# Mutating a nanobody against a bacterial NAD(P)-binding domain

The starting design was a nanobody (VHH), and the modelling could not place it on its target with any confidence. That target was a bacterial NAD(P)-binding domain-containing protein, possibly a single domain of it. All structures and effects on binding described here were computed, not measured.

Target sequence: MSSNIGILGLGVMGKNLAWNIEDKKYSVSIHSRDNNEINDTIQKSHYQKIYPAYNLKEFVDSLEKPRKILLMIKAGSPTDNMINTLLPLLDDDDILIDGGNTNGSVAKLEKYS

Starting nanobody: QVQLQESGGGLVQAGGSLRLSCAAAGRIDSILRMGWFRQAPGKEREFVGTMSLRRGITYYADSVKGRFIISRDNAKNTVYLQMNSLKPEDTAVYYCAAITRPRSSRELKFYWGQGTQVTVSS

A model of the two together, with the target as the first chain:
Amino acid sequence: MSSNIGILGLGVMGKNLAWNIEDKKYSVSIHSRDNNEINDTIQKSHYQKIYPAYNLKEFVDSLEKPRKILLMIKAGSPTDNMINTLLPLLDDDDILIDGGNTNGSVAKLEKYS
Amino acid sequence: QVQLQESGGGLVQAGGSLRLSCAAAGRIDSILRMGWFRQAPGKEREFVGTMSLRRGITYYADSVKGRFIISRDNAKNTVYLQMNSLKPEDTAVYYCAAITRPRSSRELKFYWGQGTQVTVSS
Repeated sequence: MSSNIGILGLGVMGKNLAWNIEDKKYSVSIHSRDNNEINDTIQKSHYQKIYPAYNLKEFVDSLEKPRKILLMIKAGSPTDNMINTLLPLLDDDDILIDGGNTNGSVAKLEKYS
Repeated sequence: QVQLQESGGGLVQAGGSLRLSCAAAGRIDSILRMGWFRQAPGKEREFVGTMSLRRGITYYADSVKGRFIISRDNAKNTVYLQMNSLKPEDTAVYYCAAITRPRSSRELKFYWGQGTQVTVSS
């Protein structure tokens, strides 16, 4: 019922991370402002462990607690805007990991990738 | 390691003004952004406005644009919310929040204040 991890942002790195997590047999919820990116990611899912969310509330509600959310969004205003909208939906002990401005930065999620 | 204290809430008539303050203490050098959120009775907490502390760039929810102004003191340890042209719909508990990035972590840490009540009467 609840996904192990969530990915916000489905550019090249976000999509590849989602597929890598699924390949390790973990469940992952995905969200992007562009529904086509969500659908592209799902279309190439091999194990049916990638779960789309088409709005932020649906995305947050799909995650097991404490929530672990990887931000794969362009640094600066896009990341700031996402955080502003996301924070009211989160519990205090939920975890955000900023992956957007750190090249190749998925090392924190070794157990999932 | 950041503590936030809101002040300045109260009762005000519609059309009036109120200024909220949020004082930050602790590891304030790690704060990236400070901002304001609110929660009306029976509703989810919603975004009001934020400010990037280094660059001073502000962003506001559409419902408050042109009426609310975020500012800060020179030491960047207090952020203000000037609320003008208040409406009964602005009645809520207002929360200050801080987003931090500790030097040794990629994890963002969030801190919330205790909230201050704003009541706008007709």

Residues are numbered sequentially along each chain, not by an antibody scheme. Each mutant was made from, and compared with, the template: the best design up to that point.

## I99F

I99F, in the binder's CDR3, scored below the template. It replaced a branched aliphatic side chain with an aromatic ring. Neither design had a reliable pose, so no contact could explain the difference.

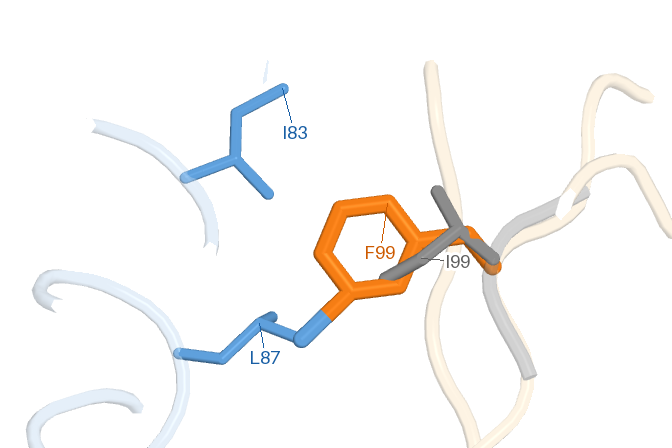
The I99F mutation near target Ile83 and Leu87, with the old side chain gray, the new one orange and target residues blue. The close-ups each come from a single predicted structure, whose polar contacts are dashed; the text goes by what most predictions agree on, which may be fewer bonds.

## S105Y and F110Y

With S105Y and F110Y, both in CDR3, the modelled interface deteriorated. One mutation added bulk and the other put a hydroxyl on an existing ring. The pose stayed uncertain, and their effects could not be separated.

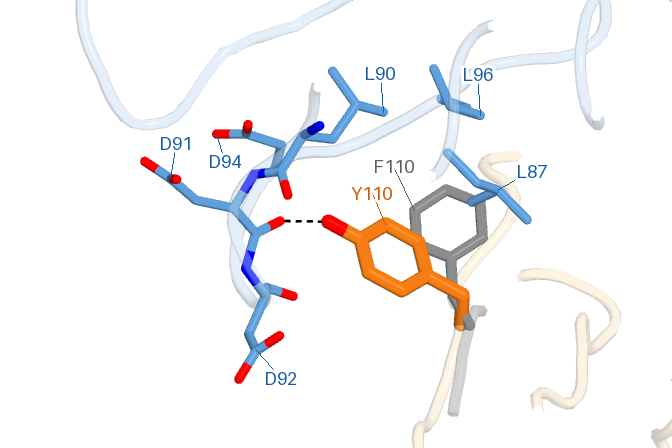
F110Y beside target Leu87, Leu90, Asp94 and Leu96.

## S105N and F110L

Pairing S105N with F110L scored below the template. The binder gained an amide at position 105 and lost the ring at 110, but there were no trustworthy contacts to interpret.

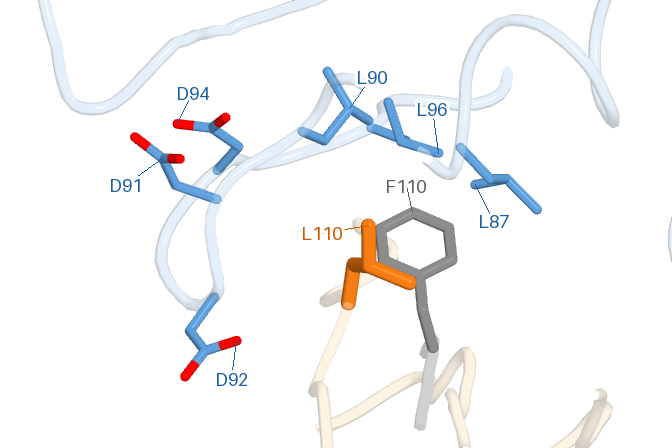
F110L beside target Leu87, Leu90, Asp94 and Leu96.

## R106K and L108A

The CDR3 mutations R106K and L108A made the modelled interface deteriorate. Lysine kept the positive charge, while alanine gave up most of a hydrophobic side chain. The binder's placement remained unresolved, and neither could be singled out.

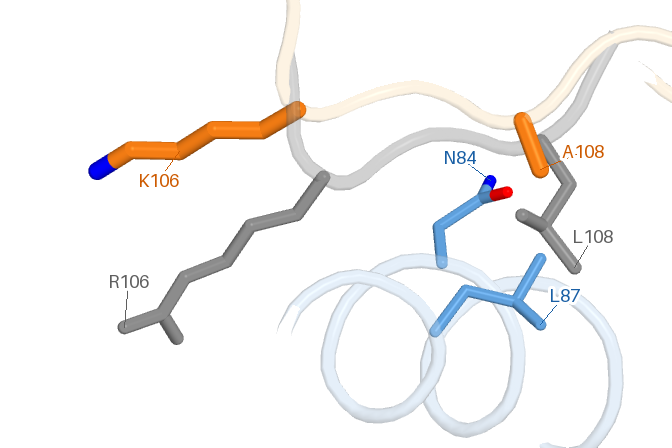
R106K and L108A with target Asn84 and Leu87, the old binder laid onto the new pose.

## I99W

I99W scored below the template. Like phenylalanine, the still larger tryptophan at this CDR3 position produced no dependable pose.

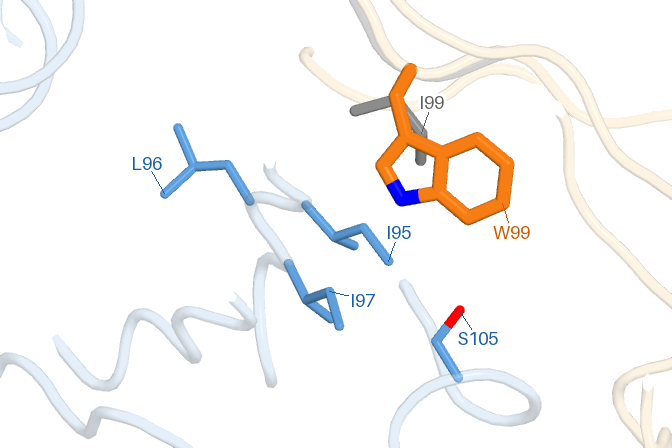
I99W with target Ile95, Leu96, Ile97 and Ser105, the old binder laid onto the new pose.

## I99G

Under I99G the modelled interface deteriorated. Glycine removed the side chain and allowed more backbone freedom, without settling the pose. Shrinking the binder's Ile99 had helped no more than enlarging it.

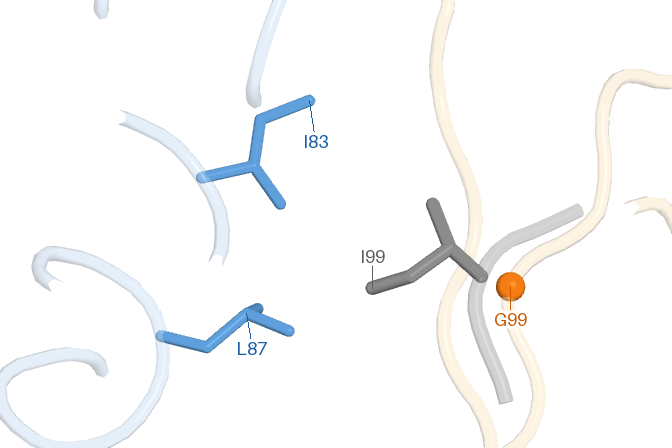
I99G near target Ile83 and Leu87.

## R101K

R101K, in CDR3, scored below the template. The charge was preserved, although lysine offers fewer hydrogen-bond donors than arginine. The models were too uncertain to show whether that mattered.

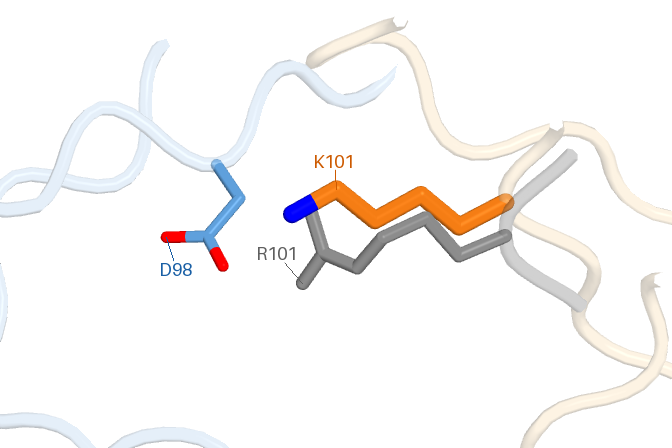
R101K near target Asp98.

## L108T

The modelled interface of L108T deteriorated. Threonine, like the earlier alanine, reduced the hydrophobic surface at this CDR3 position. That may have been a cost, but no reliable pose supported the idea.

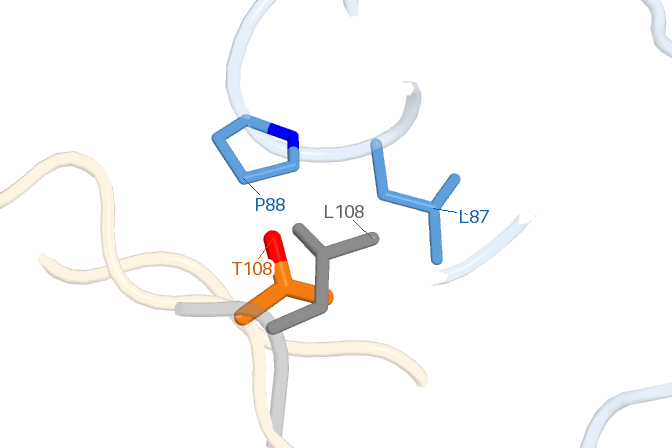
L108T with target Leu87 and Pro88, the old binder laid onto the new pose.

## F110L

On its own, F110L scored below the template, and the pose was still undefined. Leucine at this CDR3 position was thus unfavorable even without S105N.

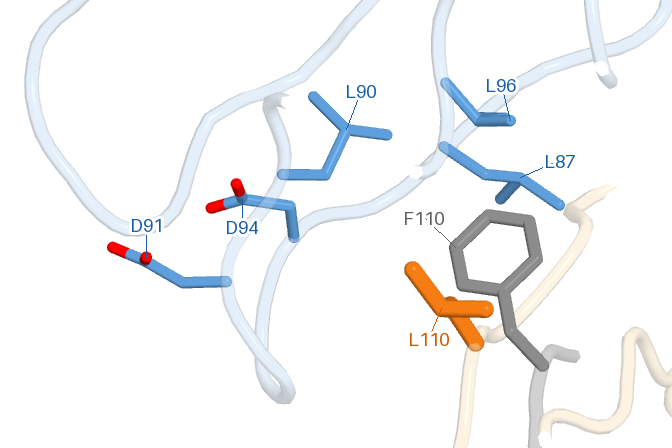
F110L with target Leu87, Leu90, Asp91, Asp94 and Leu96.

## T50L

With T50L, in CDR2, the modelled interface deteriorated. A small side chain able to hydrogen-bond became a larger, nonpolar one. No credible placement emerged to explain the result.

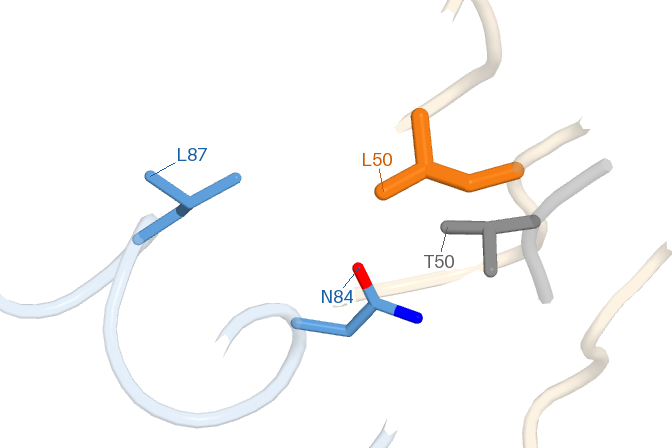
T50L near target Asn84 and Leu87.

## F110I

F110I scored far above the template and was carried forward. Where the binder's Phe110 had no assignable partner, Ile110 packed against Leu87 on a target helix, and the nanobody now had a defined pose.

Two aliphatic side chains make a natural pair, since both shed water on meeting. Yet leucine is similarly hydrophobic and had scored below phenylalanine. Side-chain shape may have mattered, but this contact alone did not account for so large a gain.

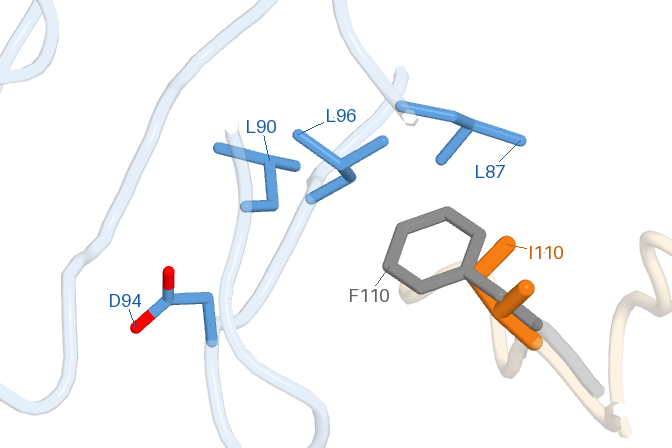
F110I beside target Leu87, Leu90, Asp94 and Leu96.

## R103P and R106N

With R103P and R106N in CDR3, the modelled interface improved, and both mutations entered the template. Binder position 103 had no persistent target contact as either arginine or proline.

The binder's Arg106 had made a backbone-to-backbone hydrogen bond with target Asp98, bonded to the backbone of target Asn101, and packed against Asn101 and Gly104. Asn106 kept the Asp98 bond and still bonded to and packed against Asn101, but no longer touched Gly104. Nearby, binder Glu107 gained packing and a hydrogen bond with target Tyr112.

Proline may have stiffened the loop, and the short amide may have suited this polar patch. Because the mutations came together, neither could take the credit.

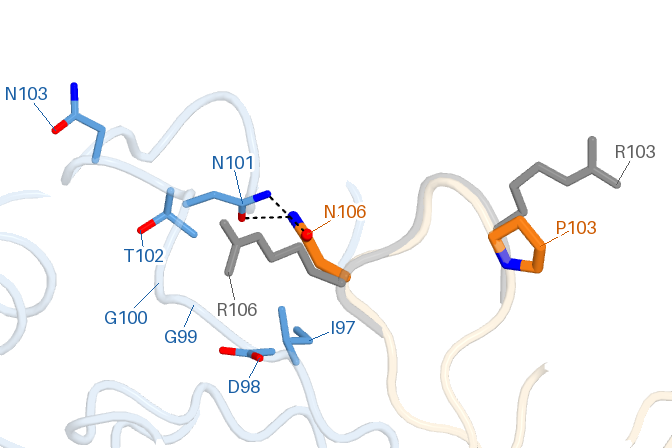
R103P and R106N beside the target stretch from Ile97 to Asn103.

## S52N

S52N, in CDR2, scored above the template and was retained. The binder's Ser52 had made no lasting target contact, whereas Asn52 packed against and hydrogen-bonded to Asp80 on the target helix. Asparagine reaches farther than serine and can donate a hydrogen bond to a carboxylate, which probably explained part of the gain.

Neighboring contacts shifted too. Binder Arg33 moved its packing from target Asp80 to Ile83, while binder Arg55 gained packing on target Gly76 and a hydrogen bond to Ser77.

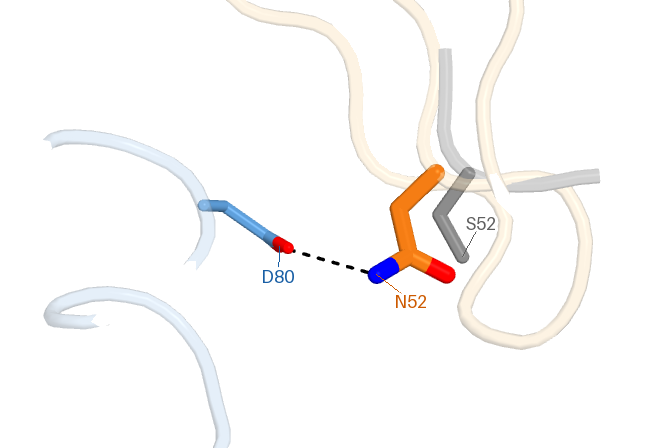
S52N with target Asp80.

## I99L

I99L scored far below the template. The binder's Ile99 had packed against target Leu87, but Leu99 only grazed Ile83 and Leu87. Although binder Leu108 gained packing on target Asp98, CDR2 lost ground: Thr50 no longer packed against target Asn84, and Asn52 lost both its packing and its hydrogen bond with target Asp80.

Leucine has isoleucine's size but branches one carbon farther from the backbone. The result suggested that isoleucine's particular shape helped seat the binder on the helix, consistent with the earlier declines for phenylalanine, tryptophan and glycine.

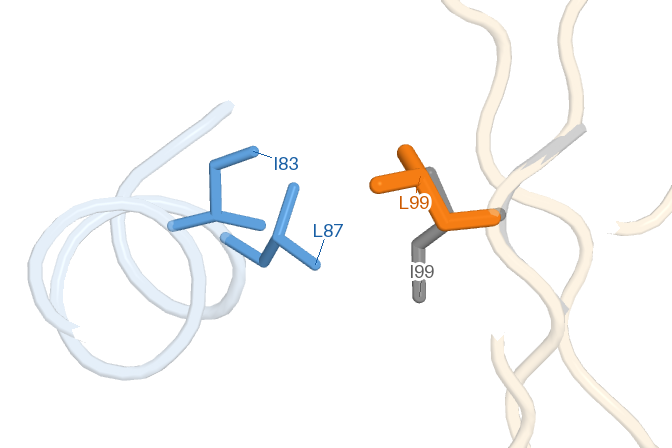
I99L near target Ile83 and Leu87.

## Y59H

Y59H, in CDR2, scored about level with the template, which kept its tyrosine. The binder's Tyr59 hydrogen-bonded to target Ser77 and Asp80 and packed against Asp80 and Asn81. His59 instead bonded to Asp80 and Asn81 and packed against Ser77 and Asp80. Both are polar rings, and they apparently served the same patch about equally well.

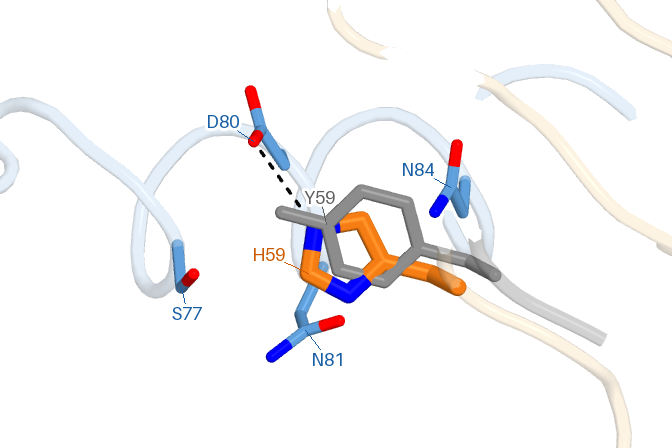
Y59H with target Ser77, Asp80, Asn81 and Asn84.

## I110W

With I110W the modelled interface improved, and the mutant became the template. The binder's Ile110 had packed only against target Leu87. Trp110 kept that contact and extended to Leu90 and Asp94 in the following loop and Leu96 in the strand.

In the binder's framework, Phe37 gained packing on target Asn84, and Arg45 on target Pro88. Binder Glu107 gave up its contacts with target Tyr112 and packed against Ile97.

The broad indole probably helped by covering a leucine-rich patch spanning helix, loop and strand. Aromaticity alone was apparently insufficient, since neither phenylalanine nor tyrosine (tested alongside S105Y) had given a defined pose on the starting background.

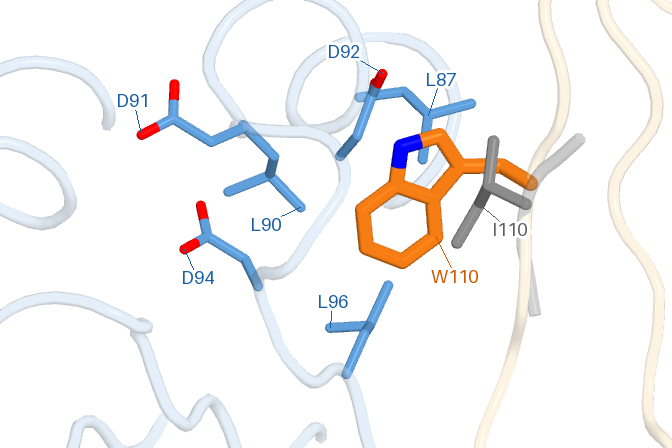
I110W beside target Leu87, Leu90, Asp94 and Leu96.

## The resulting design

The best design carried S52N, R103P, R106N and F110W, the last reached by way of isoleucine. It scored far above the start, and its interface was predicted with confidence.

Final nanobody: QVQLQESGGGLVQAGGSLRLSCAAAGRIDSILRMGWFRQAPGKEREFVGTMNLRRGITYYADSVKGRFIISRDNAKNTVYLQMNSLKPEDTAVYYCAAITRPPSSNELKWYWGQGTQVTVSS

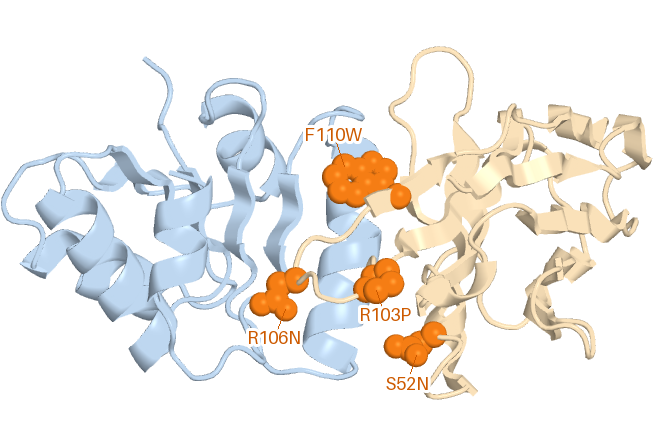
The whole final complex, with the target pale blue, the binder pale orange and side chains that differ from the start as orange spheres.

## What this target wants from a binder

The predictions favored hydrophobic cover for target Leu87 and its neighbors. Tryptophan at binder position 110 reached farthest, and isoleucine was preferred at 99. Framework Phe37 and Trp112 also packed against Leu87, while Phe37 and Arg45 met Pro88.

Around target Asp80, the models favored hydrogen-bond donors and positive charge. Binder Arg33 and Arg55 formed salt bridges with it, Asn52 hydrogen-bonded to it, and either tyrosine or histidine served at 59. Farther along the helix, target Asn84 took a hydrogen bond from binder Thr50 and packing from Phe37 and Phe47.

The target strand was engaged through backbone hydrogen bonds, from binder Asn106 to Asp98 and binder Leu108 to Leu96. Leu108 also packed against target Ile83, Leu96 and Asp98, supporting a sizeable hydrophobic residue there.

The predictions argued against replacing binder Ile99, even with leucine. They also disfavored leucine at 50 or 110, lysine at 101 and threonine at 108, though those comparisons came from uncertain poses and were weaker guides.